# Refining a minibinder against a Kordiimonas GTA-gp10 family protein

The target is a GTA-gp10 family protein from Kordiimonas, possibly a single domain of it. Its site is mostly helical, with hydrophobic side chains interspersed with polar and acidic ones.

Target sequence: MSRRMMGESRLRIGARNVRLRLDIGTMMDLEDHFGMGLVPFLTDRLTEFRLSDMAALFLAMTGGDFGDAEARRKAAEKLLKAGLAESATAISACLENTLSPPEPGKPEPPKAAVKAVAG

Starting minibinder, 66 residues: NPGSPRARYKRKLRRIVKAHRARVKELKDILADPNSGVTPLEADAKKAQVIVIEAVIRIPQNIIAA

This is the structural model for those sequences.
């Protein structure tokens, strides 16, 4: 399955390149966790850039237990190690790729397409 | 029909986007000011916040549509 079709992005943490994915079922679980709908969360809460919320998203995107406060604390340490701007870029790209699938004939998001590959 | 639920929703959405764009400008102005006094960590956090807000503005309206 193509990374683009599943709304994937990647985040480098130290020597590791961690894959971020978000599916619909996990998004519903996140709504339950935050106690609010996805749209109000994106527009009203995520924009406040709370490290705990970013950690919860990272865990959701990596299959971790985002309901566990200790897991979120450890995830936050990883995000700080990766760099806050780099983490925000990867998490935001995952959200955009998941919620805004590319249409035929439209330019695709440049992140994954700029990798050095044959062709 | 300016009184329809869809029209009211679109006006609410425009106000939210406008507020977010104002916040982005405020953050970018602080980041561009050499005399702002922000630490490197504060600058990274503000850059990260700009990235998140701009992504939220770009996400398609079909998730928000009613």
């Amino acid at each position: 399955m193509s990374r683009r079709m599943m709304g994937e992005s990647r985040l480098r943490i130290g020597a590791r390149n961690v894959r971020l994915r978000l599916d619909i079922g996990t998004m519903m679980d996140l709504e339950d966790h935050f106690g609010m709908g996805l749209v109000p969360f994106l527009t009203d809460r995520l924009t406040e850039f709370r490290l705990s919320d970013m950690a919860a998203l990272f865990l959701a995107m990596t299959g971790g237990d985002f309901g566990d406060a200790e897991a979120r604390r450890k995830a936050a340490e990883k995000l700080l190690k990766a760099g806050l701007a780099e983490s925000a870029t990867a998490i935001s790209a995952c959200l955009e790729n998941t919620l805004s699938p590319p249409e035929p004939g439209k330019p695709e998001p440049p992140k994954a397409a700029v990798k050095a590959v044959a062709g | 029909n300016p009184g329809s639920p869809r029209a009211r929703y679109k006006r609410k959405l425009r106000r939210i986007v406008k507020a977010h764009r104002a916040r982005v400008k405020e953050l970018k102005d602080i980041l561009a000011d050499p005399n702002s006094g922000v630490t490197p960590l504060e600058a990274d956090a503000k850059k990260a916040q700009v990235i998140v807000i701009e992504a939220v503005i770009r996400i398609p309206q079909n998730i928000i549509a009613a």

The binder's second helix lies across target residues L42 to F49 and L84 to L99, while its first helix meets target T43 and T47. All structures and binding effects here are computed predictions, not experimental observations.

Each round is compared with the reference, the best design so far. Replacements are always in the binder and are carried forward only when the variant improves on the reference.

## 1. L41M

Binder L41, in the second helix, only grazes target L84. If L41M is introduced, binding is predicted to stay about the same. Methionine makes no lasting contact, which suggests that this peripheral position contributes little.

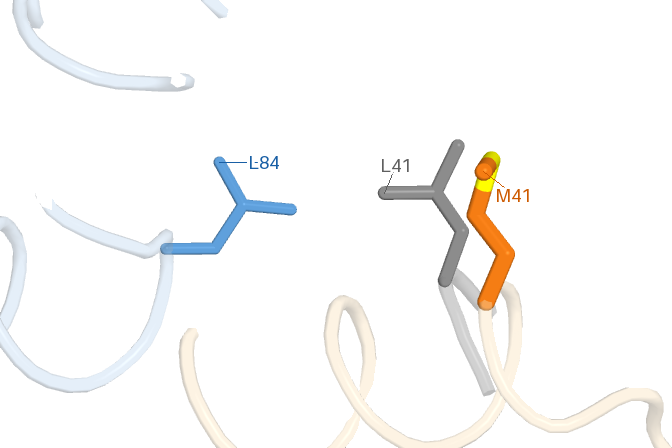
L41M near target L84, with the old side chain in gray, the new one in orange and the target residue in blue. Dashes in these pictures mark polar contacts in a single prediction; the text counts only contacts that most of the models share.

## 2. I51Y

Binder I51 rests against target A85, A88 and T89. Compared with the reference, I51Y is predicted to be far worse. The variant cannot be placed reliably on the target. A plausible reason is that the tyrosine ring is too large to fit against this closely approaching target helix.

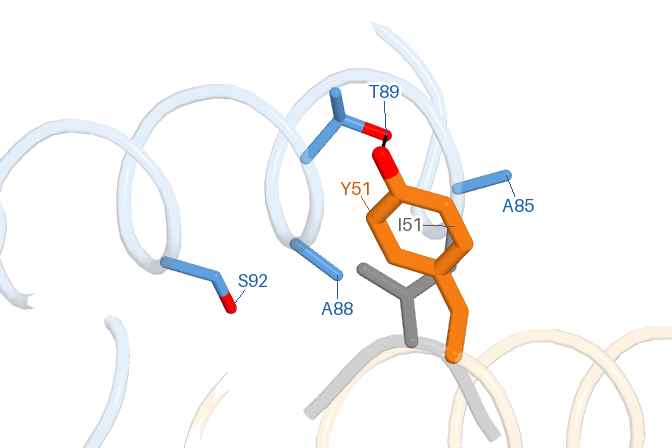
I51Y with target A85, A88, T89 and S92.

## 3. I59M

Binder I59, late in the second helix, contacts target L99. I59M is a computed improvement and enters the reference. Methionine reaches target L42, L95 and E96, and binder V56 gains contact with target L46. A side chain that does not branch next to the backbone may settle more easily into this largely hydrophobic patch.

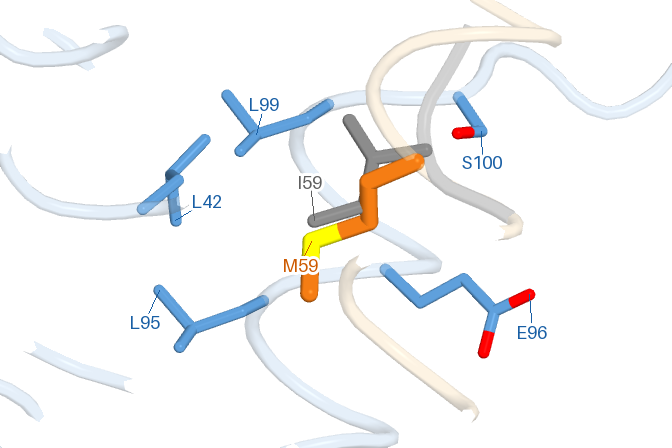
I59M with target L42, L95, E96, L99 and S100.

## 4. A45S

Binder A45, in the second helix, lightly brushes target F49 and L84. When introduced here, A45S impairs predicted binding. Serine retains only a faint contact with L84. Its hydroxyl may be poorly suited to these nonpolar neighbors, but so small a change in contacts does not clearly explain the loss.

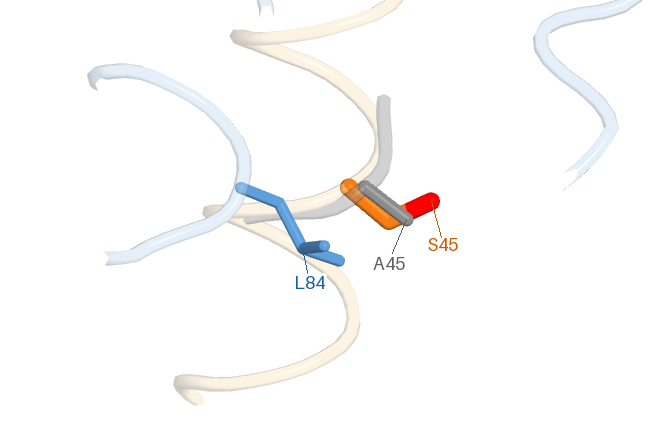
A45S beside target L84.

## 5. A48L+Q49S

In the middle of the second helix, binder A48 nestles against target F49 and L84. Binder Q49 hydrogen-bonds to the backbone of target T47 and also contacts F49. I read the prediction for A48L+Q49S as a large loss for binding. No dependable bound arrangement emerges. Leucine may crowd the interface, and serine may be too short for the hydrogen bond, but their effects cannot be separated.

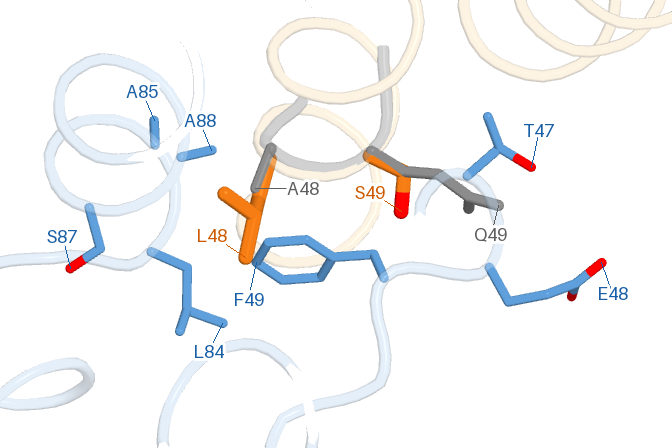
A48L+Q49S laid onto the earlier design's pose, with target T47, E48, F49, L84, A85, S87 and A88.

## 6. A45I+R58D

Binder A45 skims target F49 and L84, while binder R58 forms a salt bridge with target E96. With A45I+R58D in place, modelled binding falls. Isoleucine keeps the light contacts, but the salt bridge disappears, as does a hydrogen bond from binder D44 to the backbone of target L84. Repulsion between aspartate and E96 is a likely contributor, though neither replacement is tested alone.

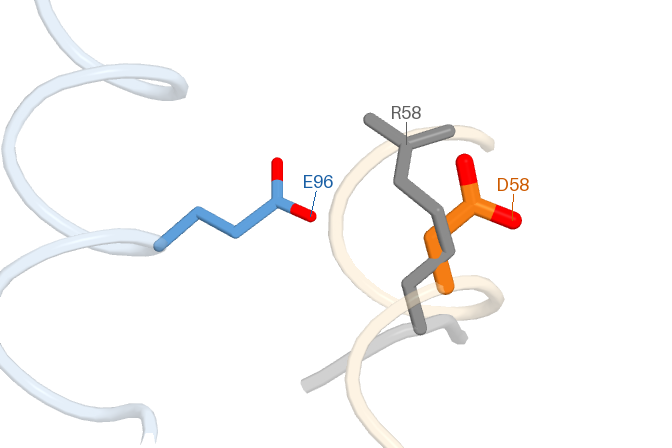
R58D opposite target E96.

## 7. M59L

Binder M59 lies against target L42, L95 and E96. If M59L is introduced, binding is expected to change little, so methionine stays. Leucine contacts target L42, E96 and L99, while binder V52 and V56 lose contact with target A88 and L46, respectively. Both leucine and methionine reach L42 and E96, which may be their shared advantage over isoleucine.

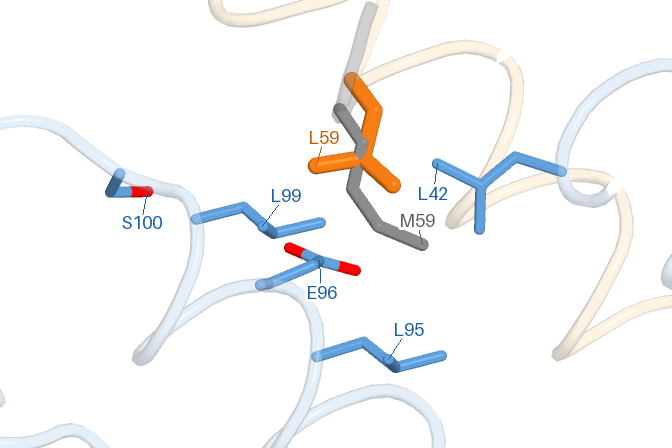
M59L with target L42, L95, E96, L99 and S100.

## 8. A55G

Binder A55 sits just within reach of target S92 and E96. Against the reference, A55G is predicted to bind worse. Glycine has no persistent target contact. Removing the methyl group probably costs a little packing and may loosen the second helix here.

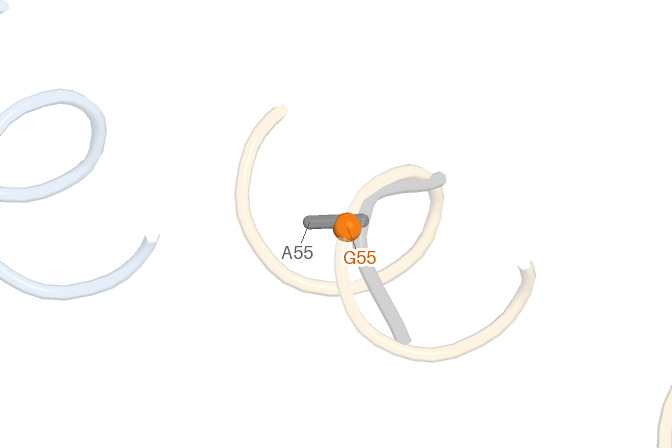
A55G, with the old binder laid onto the new pose.

## 9. A48L+R58M

Binder A48 contacts target F49 and L84, and binder R58 pairs with target E96. A48L+R58M is a large computed regression from the reference. Its placement is too uncertain to assign contacts. Methionine cannot form the salt bridge, and leucine at position 48 again accompanies a severe loss, so both lost charge and crowding are possible causes.

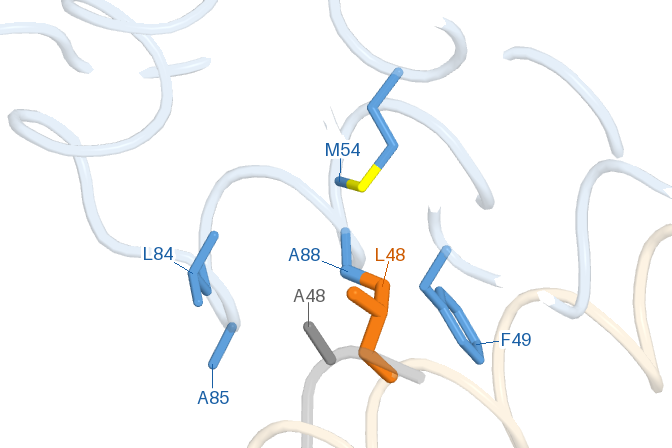
A48L with target F49, M54, L84, A85 and A88.

## 10. A48V+I63M

Binder A48 faces target F49 and L84, while binder I63, near the end of the second helix, grazes target L99. When introduced together, A48V+I63M greatly impairs predicted binding. No trustworthy complex results. Even valine may be too bulky at position 48, although I63M could share responsibility.

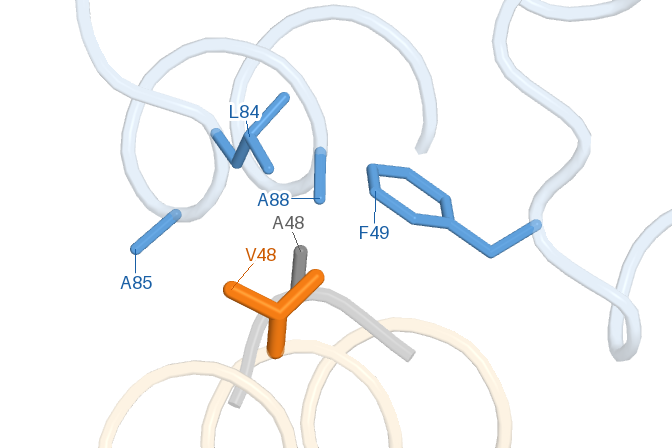
A48V with target F49, L84, A85 and A88.

## 11. A48G

The methyl group of binder A48 presses against target F49 and L84. As I read the prediction, A48G is a gain for binding, and it joins the reference. Glycine makes only light contact with target F49, L84, A85 and A88. Having no side chain probably lets the helix seat more comfortably, consistent with the losses in variants carrying leucine or valine here.

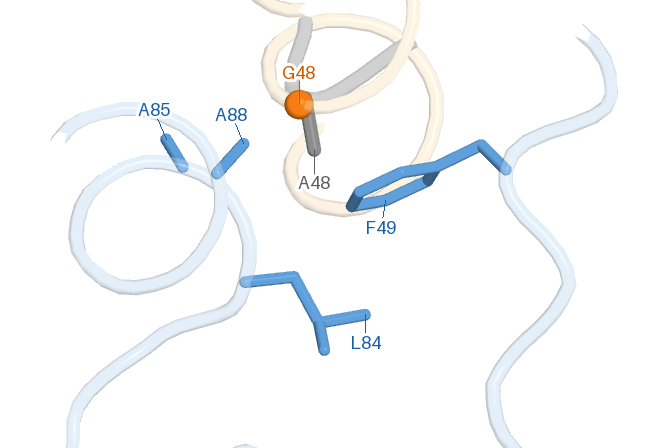
A48G with target F49, L84, A85 and A88.

## 12. H20F

Binder H20, in the first helix, hydrogen-bonds to the backbone of target T43 and leans on target T47. With H20F in place, predicted binding stays level, and histidine remains. Phenylalanine lies against both threonines, so nonpolar contact may compensate for the missing hydrogen bond.

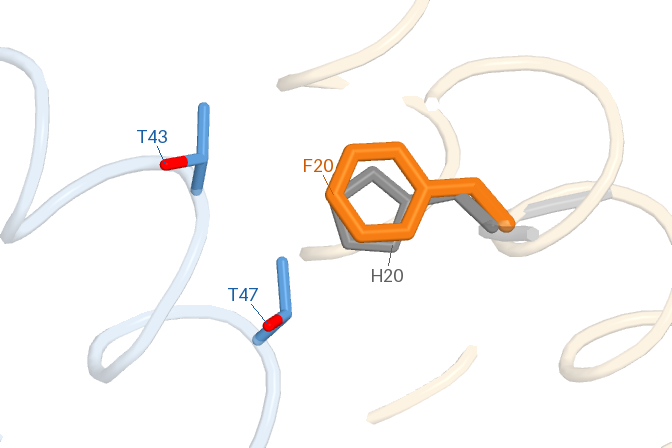
H20F with target T43 and T47.

## 13. I63V

In the current reference, binder I63 rests on target L99. If I63V is introduced, modelled binding stays about the same, so isoleucine is retained. The shorter valine merely brushes target V39 and L99, suggesting that close packing matters little at this end of the helix.

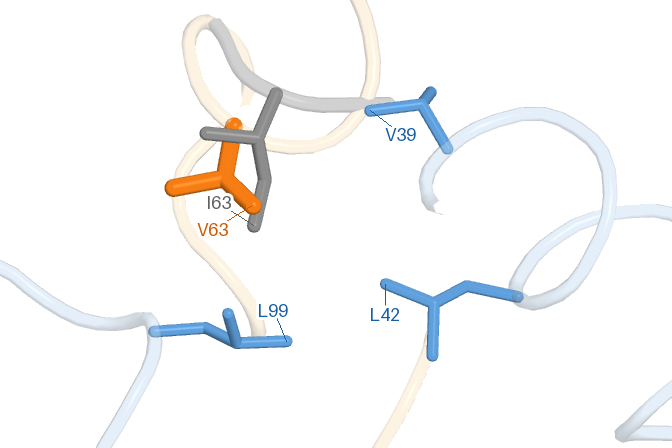
I63V with target V39, L42 and L99.

## 14. D44H

Binder D44, in the second helix, hydrogen-bonds to the backbone of target L84 and A85 and also lies against L84. Relative to the reference, D44H is predicted to be far worse. The variant finds no convincing position on the target. Aspartate is well suited to accepting hydrogen bonds from exposed backbone amides at the start of a helix, a role the larger, mostly neutral histidine probably cannot fill here.

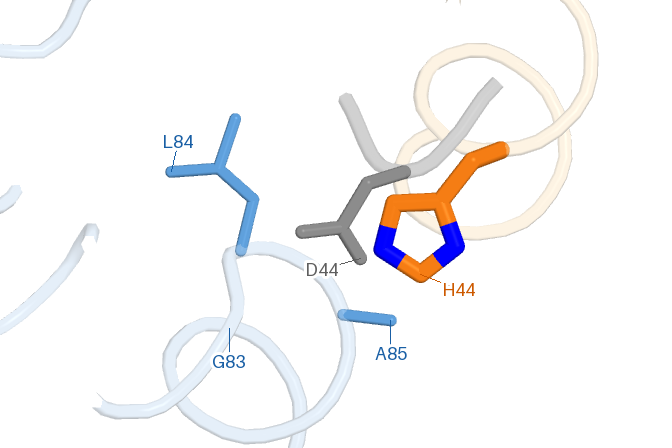
D44H with target G83, L84 and A85.

## 15. G48S+I63V

Binder G48 skims target F49, L84, A85 and A88, and binder I63 contacts target L99. G48S+I63V is a large predicted step back from the reference. Serine presses on F49 and L84 and hydrogen-bonds to the backbone of L84 and A85, while binder D44 loses its bonds to those same residues. Since I63V alone is neutral, G48S is the likely cause, apparently by displacing aspartate. A new hydrogen bond can come at the cost of a more useful one.

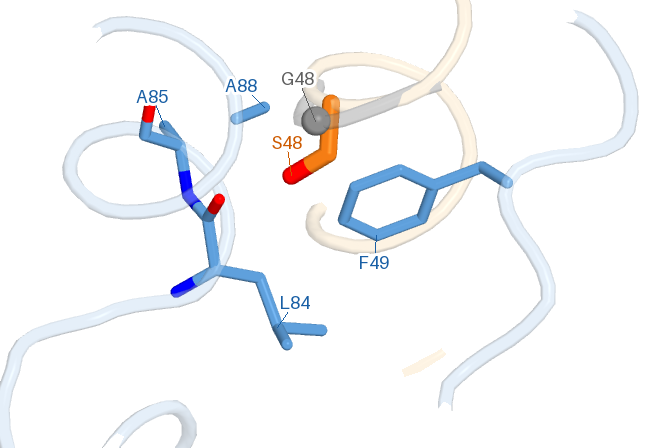
G48S with target F49, L84, A85 and A88.

## 16. A45S+P60L

Binder A45 grazes target F49 and L84, while binder P60, in the second helix, contacts target S100 and P101. When introduced together, A45S+P60L improves predicted binding, and both replacements are kept. Serine preserves the light contacts, leucine meets target T43, and binder M59 gains contact with target L99. Replacing proline may regularize the helix. The earlier loss with A45S hints that P60L drives the gain, but the reference has since changed and P60L is never tested alone.

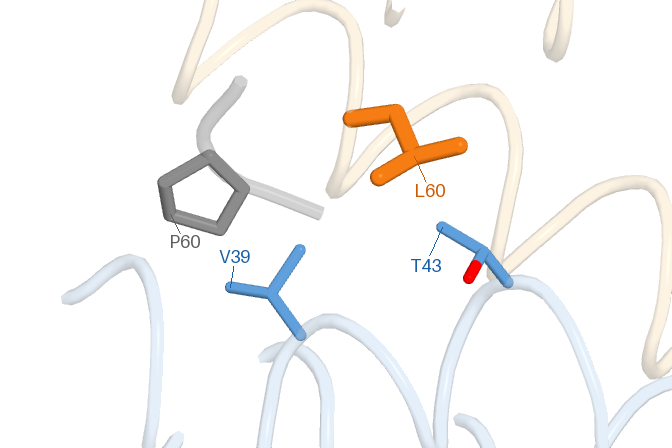
P60L with target V39 and T43, the old binder laid onto the new pose.

## What this target wants from a binder

The best design carries A45S+A48G+I59M+P60L. It is predicted to bind far better than the starting design, and its interface is modelled with confidence.

Final sequence: NPGSPRARYKRKLRRIVKAHRARVKELKDILADPNSGVTPLEADSKKGQVIVIEAVIRMLQNIIAA

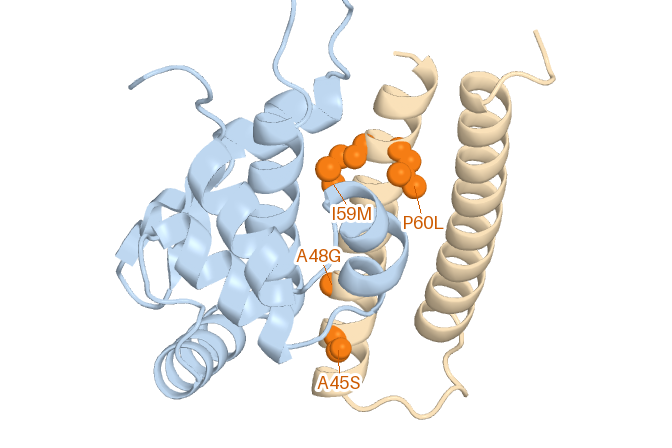
The whole final complex, with the target in pale blue, the binder in pale orange and side chains that differ from the start as orange spheres.

The predictions favor a hydrophobic binder face built from I51, V52, I53, V56, M59 and L60, supported by I16 on the first helix. Methionine or leucine suits position 59, and histidine or phenylalanine suits position 20. Leucine is favored over proline at 60, at least alongside S45.

They also favor keeping the polar anchors: binder D44 at the backbone of target L84 and A85, binder Q49 at the backbone of target T47, and binder R58 opposite target E96. The evidence for Q49 and R58 comes only from paired replacements.

At binder position 48, the predictions prefer glycine, whereas position 55 does better with alanine. They argue against anything larger than alanine at 48, tyrosine at 51, histidine at 44 and, more tentatively, loss of the positive charge at 58.